Minibinder variants against UPF0738 protein GTNG_0708

The target was UPF0738 protein GTNG_0708 from Geobacillus thermodenitrificans.

Target sequence: MSNKVTVERAERKDGRLWLYADNVPVPLVHVTPKRHMLVDSDALAFVYILETDDRFLYVIIPKQWWPELKAAFAEGEPIWLESEGMALELEQFGEELAYLLENIRDNANYGETFEQAVQEVFFAE

Starting binder sequence: RRPRRRNRIILVEVYDDDGRKLVDVDLFRSGDKYIAFVYSDDVSDETIREGLRKYGPDDNIKIIRDRDELRAKLREIRAQ

Predicted complex (target, then binder):
Amino acid sequence: MSNKVTVERAERKDGRLWLYADNVPVPLVHVTPKRHMLVDSDALAFVYILETDDRFLYVIIPKQWWPELKAAFAEGEPIWLESEGMALELEQFGEELAYLLENIRDNANYGETFEQAVQEVFFAE
Amino acid sequence: RRPRRRNRIILVEVYDDDGRKLVDVDLFRSGDKYIAFVYSDDVSDETIREGLRKYGPDDNIKIIRDRDELRAKLREIRAQ
């Protein structure tokens, strides 16, 4: 059983960024947002941590959706995960993303490819 | 300079010689070492370490299987 929840579509609507995934293994009412983000630099993805009754799940937001992340971040919009007609706010997403962006900037620990991708999307003029 | 922080995850799939997936490993960076979290009790530490060889020597990889322990480690990582 995979612990990855890959975002397959993202859409800004009604003052929120909606992330859609079709492989969430439990109803979202049983899911706790952990208010913690990490980076999978090899996958060029931001990762938001969720917890269910019996495991952690990792919401994978690959680079193709980073322009939507940037737009929502710039406007202070909350980020919501939708699955099977249920919705879950990814709490403190903006704070976690802000921290990661500052930590990645000029930081060789993430690898040149990942750093360049972040620069290209989030810090381009 | 900005403080160094451990904000990387690697979602590793360990395979047998026949190309079948044996286990998923949630690999978190902790300083100069890794924390490898595994839900399965069916795959030995030895097999897991073999699948993680490219990430460093065995002394740099701590395998944990207890979710309470992982939760505490994630809290430490977030607080740095």

All structures and outcomes here were computed, and none was checked by experiment.

The first design made p.Asn7Pro and p.Arg67Lys in the starting binder. Loop residue Asn7 had shared a backbone hydrogen bond with target Val39 and touched target Leu100 and Tyr110. Arg67, in the second helix, had formed a salt bridge with target Glu51 and lain along target Thr52 to Phe56. The pair was expected to hurt and was dropped. Lys67 kept those contacts, but Pro7 only grazed target Leu38. Proline, which has no backbone NH to donate, was the likelier cause.

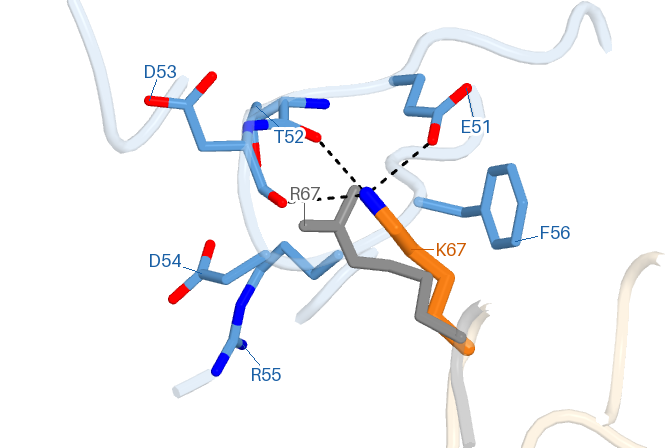
Binder p.Arg67Lys beside target Glu51 to Phe56, with the old side chain gray, the new one orange and target residues blue. These views use one predicted model apiece and draw its polar contacts as dashes; some don't hold up in repeat predictions, and the text doesn't count them.

Next, p.Arg8Asn replaced a first-strand arginine that had hydrogen-bonded to target Ser41 and rested on target Tyr110. By the model, this design was more likely to bind, and it became the parent. Asn8 kept the bond and packed against target Val39. A shorter, uncharged side chain may have fitted better beside the paired backbones.

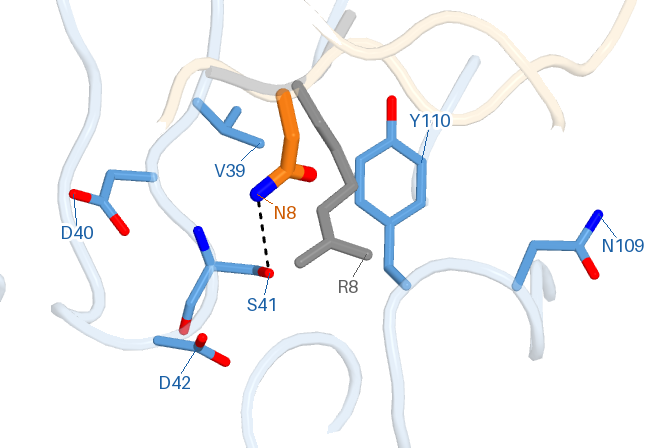
Binder p.Arg8Asn with target Val39, Ser41 and Tyr110.

In the second helix, p.Leu70Val and p.Leu74Ser shortened leucines that had touched target Phe56, with Leu74 also reaching target His36. This was expected to hurt slightly, so the parent stayed. Both new residues still met Phe56, but Ser74 missed His36, suggesting a small cost for thinner hydrophobic cover.

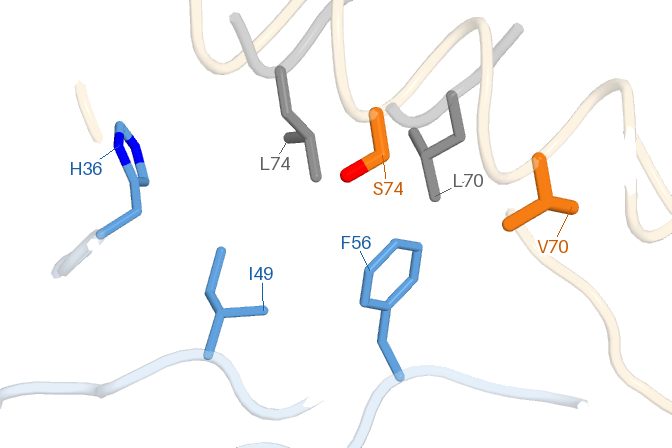
Binder p.Leu70Val and p.Leu74Ser with target His36, Ile49 and Phe56.

The mutations p.Arg67Gln and p.Arg78His replaced arginines salt-bridged to target Glu51 and Glu96, respectively. The model made binding less likely, and neither was kept. Hydrogen bonds took the place of both bridges. Losing charge pairing at both acidic sites together may have mattered, though neither mutation was tested alone.

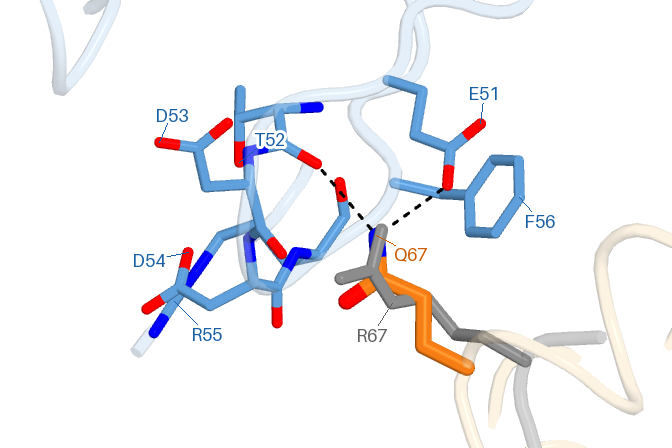
Binder p.Arg67Gln with target Glu51 to Phe56.

Another design combined p.Ile9Glu and p.Ile63Val. Ile9 had packed on target Leu38, Val47 and Tyr58 while pairing with the backbone of target Val39, and Ile63 had made no steady contact. The design was far less likely to bind, by the model, and was discarded. It could not be placed reliably on the target, probably because a charge was unwelcome in that hydrophobic patch.

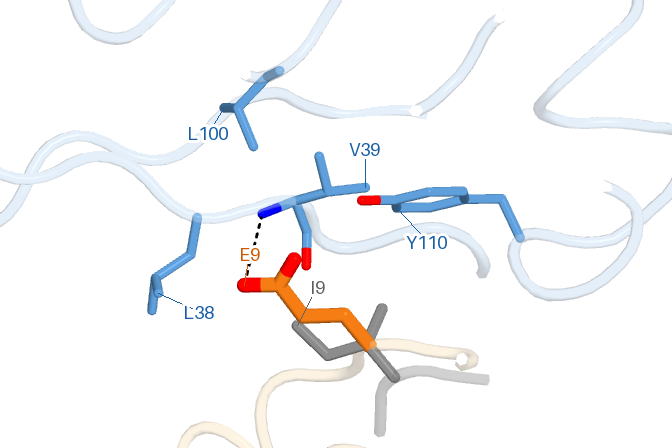
Binder p.Ile9Glu with target Leu38, Val39, Leu100 and Tyr110, the old binder overlaid on the new pose.

Then p.Arg67Lys was tried alone, at the arginine facing target Glu51 and the adjoining loop. Predicted binding was about the same, and the parent stood. Lys67 preserved the salt bridge and packing, which pointed further to proline as the problem in the first design.

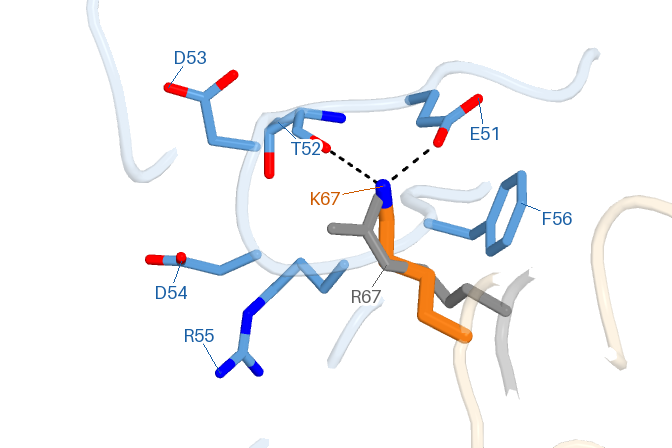
Binder p.Arg67Lys with target Glu51 to Phe56.

Near the binder's N-terminus, p.Arg2Met changed a residue with no lasting target contact in the parent. It was expected neither to help nor to hurt and was left out. Met2 found no partner either, consistent with a loosely held tail.

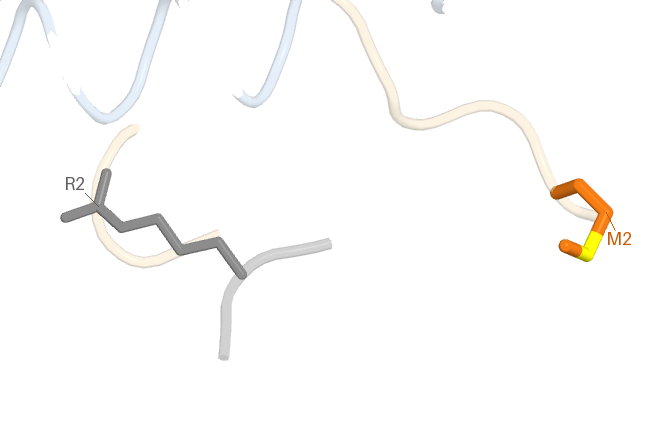
Binder p.Arg2Met, the old binder overlaid on the new pose, with no target residue near enough to draw.

The following design carried p.Asn7Pro, p.Ile9Arg and p.Leu74Ile. Asn7 and Ile9 had held the backbone of target Val39, Ile9 had filled the patch around target Leu38, and Leu74 had touched target His36 and Phe56. The set was expected to hurt greatly and was rejected. No dependable pose emerged. A charge at binder position 9 was again a plausible cause, perhaps compounded by proline disturbing the backbone pairing.

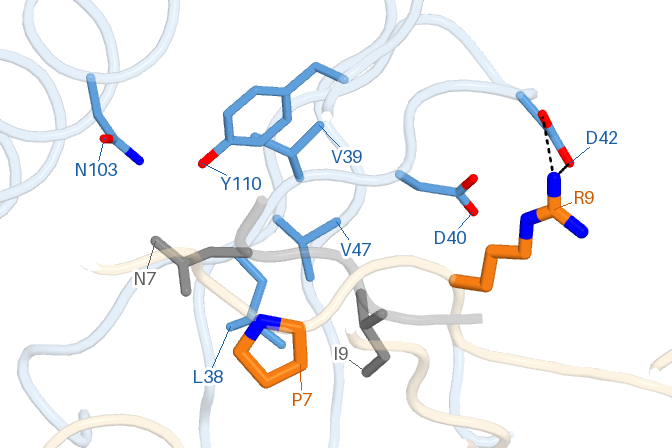
Binder p.Ile9Arg and p.Asn7Pro with target Leu38, Val39, Val47 and Tyr110.

With p.Asn8Ile, the binder gave up the asparagine that had contacted target Val39 and Ser41. The model found binding about as likely, and Asn8 stayed. Ile8 leaned on target Tyr110 instead, so the earlier gain here may have owed more to removing arginine than to asparagine itself.

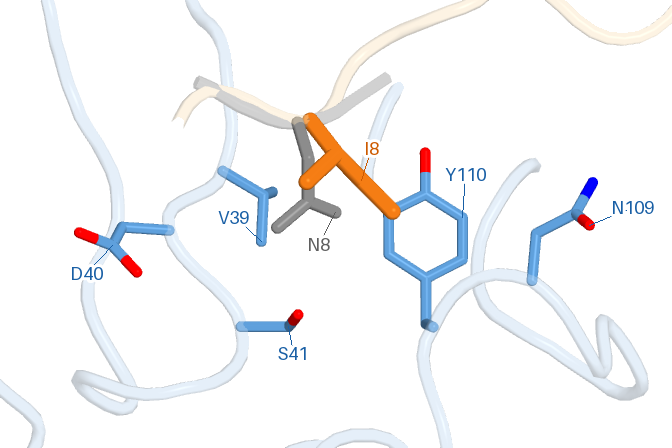
Binder p.Asn8Ile with target Val39, Ser41 and Tyr110.

On the second strand, p.Asp24Gly removed a side chain that had only brushed target Met1. The prediction hardly moved, and the mutation was not adopted. Gly24 made no steady contact, and there had apparently been little to lose.

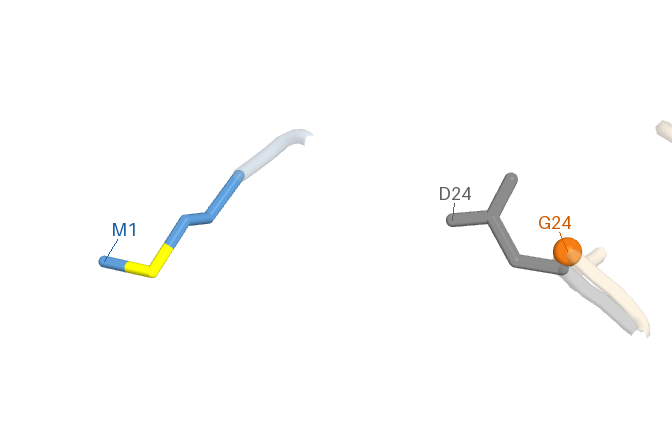
Binder p.Asp24Gly with target Met1.

On the third strand, p.Phe37His exchanged a ring that had lightly touched target Phe56. It was expected to help, and this design became the parent. His37 had no steady target contact, although binder Asn7 gained packing on target Leu100 and hydrogen bonds to target Asn103 and Tyr110. The local contacts did not explain the gain.

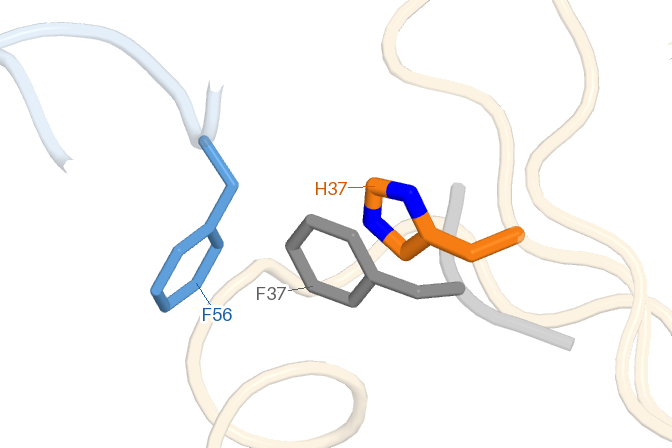
Binder p.Phe37His with target Phe56.

The loop mutations p.Arg5Tyr and p.Lys21Thr came together. Arg5 had rested on target Tyr99, and Lys21 had skimmed target Met1 and Ser2. Binding was about equally likely by the model, so the parent was retained. Tyr5 engaged target Asn109 and Tyr110, while Thr21 had no stable partner. Losses elsewhere, including binder Arg78's salt bridge, may have offset the new packing.

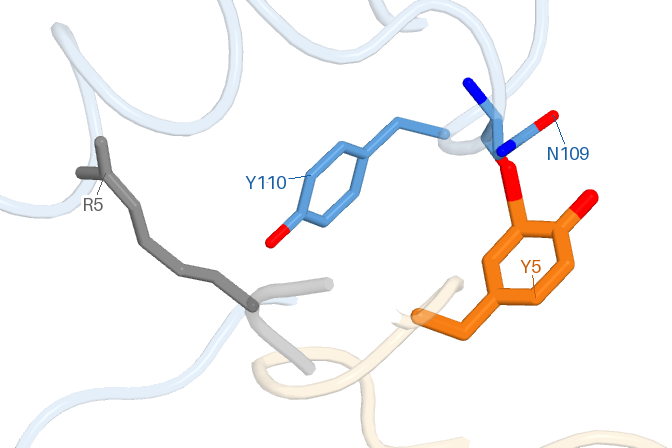
Binder p.Arg5Tyr with target Asn109 and Tyr110, the old binder overlaid on the new pose.

In this parent, p.Arg67His replaced an arginine that had hydrogen-bonded to the backbone of target Thr52 to Asp54. No real change was expected, and arginine remained. His67 hydrogen-bonded to target Glu51 and packed along target Asp54 to Phe56, suggesting that a full positive charge was not essential here.

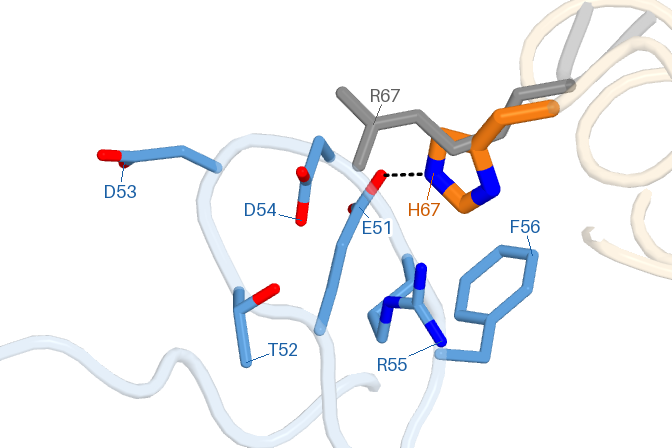
Binder p.Arg67His with target Glu51 to Phe56.

A further design joined p.Arg6Ala, p.Leu11Phe and p.Arg71Met. Arg6 had grazed target Asn109, Leu11 had packed on target Lys4 and Tyr58, and Arg71 had paired with target Glu51 and touched target Phe56. Together they made binding more likely, by the model, and all were carried forward. Ala6 settled against target Asn109 and Tyr110, and Phe11 extended its packing to target Ile60. Met71 lost the salt bridge but lay against target Lys34, His36, Ile49 and Phe56. Broader nonpolar contact, and removing a positive charge near Lys34, could have contributed, but no mutation could be credited alone.

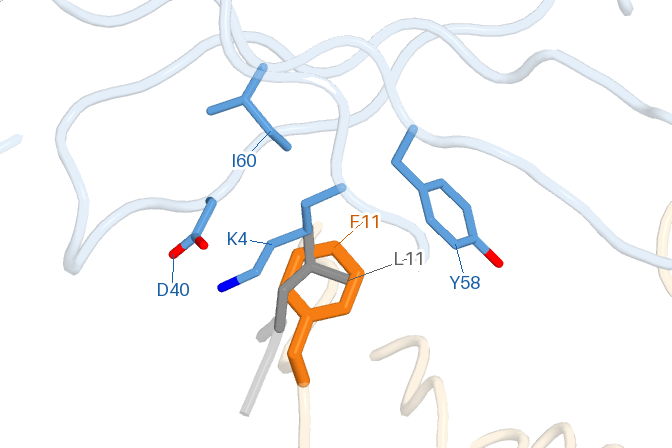
Binder p.Leu11Phe with target Lys4, Asp40, Tyr58 and Ile60.

Next came p.Arg4Asn and p.Tyr39His. Arg4 had hydrogen-bonded to the backbone of target Glu102, Asn103 and Arg105, while Tyr39 had contacted target Asn3, Arg55 and Phe56. The pair was expected to help slightly and gave the new parent. Asn4 packed on target Asn109 and Tyr110, and His39 on target Asp54 and Arg55. Binder Arg2 took over the bond to target Arg105, so a reseated tail may have been part of the benefit.

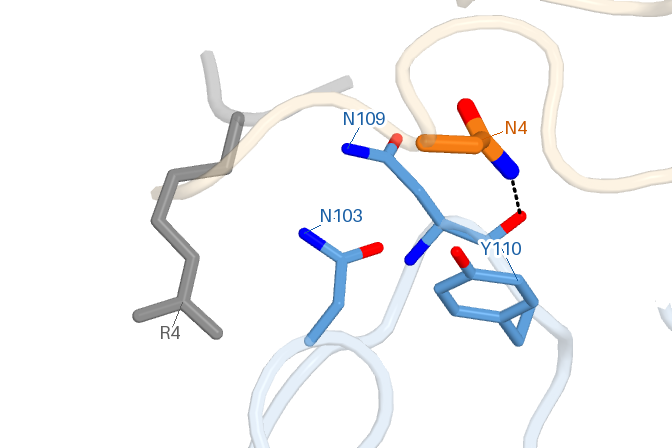
Binder p.Arg4Asn with target Asn103, Asn109 and Tyr110, the old binder overlaid on the new pose.

The mutation p.Asn4Met then altered that asparagine, which had lain on target Asn109 and Tyr110 and bonded to the latter through its own backbone. Modelled binding stayed level, and Asn4 was kept. Met4 made the same contacts, which suggested that they depended little on the side chain's polarity.

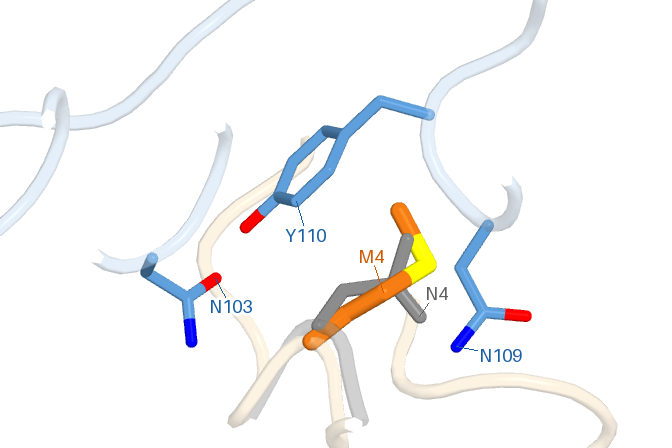
Binder p.Asn4Met with target Asn103, Asn109 and Tyr110.

In another loop, p.Asp16Gly removed a side chain without a steady target partner. The model rated binding about the same, and the parent was unchanged. Gly16 also stayed clear of the interface, the probable reason.

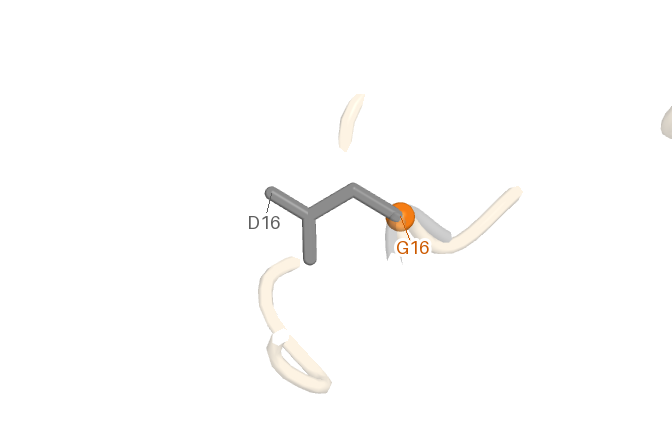
Binder p.Asp16Gly, with no target residue near enough to draw.

The best design of the series was the parent carrying p.Arg4Asn, p.Arg6Ala, p.Arg8Asn, p.Leu11Phe, p.Phe37His, p.Tyr39His and p.Arg71Met. By the model, it was far more likely to bind than the start, and its interface was predicted with confidence.

Final binder sequence: RRPNRANNIIFVEVYDDDGRKLVDVDLFRSGDKYIAHVHSDDVSDETIREGLRKYGPDDNIKIIRDRDELMAKLREIRAQ

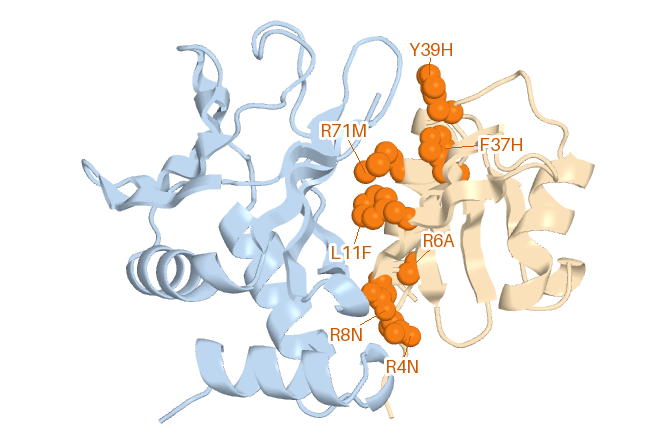
The final complex, with the target pale blue, the binder pale orange and side chains that differ from the start as orange spheres.

Overall, the predictions favored a binder that paired with the backbone of target Val39 through Asn7 and Ile9, with an uncharged residue between them. Hydrophobic side chains at binder positions 9, 11 and 28 covered target Leu38, Tyr58 and Ile60. On the binder's helix, nonpolar Leu70, Met71 and Leu74 covered target His36, Ile49 and Phe56, flanked by binder Arg67 and Arg78 facing target Glu51 and Glu96. Lysine or histidine also served at binder position 67. Histidine was preferred to phenylalanine at binder position 37 for unclear reasons, while positions 2, 4, 5, 16, 21 and 24 tolerated change. The predictions went most strongly against designs with a charge at binder position 9. They also went against those with proline at 7 or both flanking arginines replaced, and mildly against shortening 70 and 74 together, although each of these was seen only in combined mutations.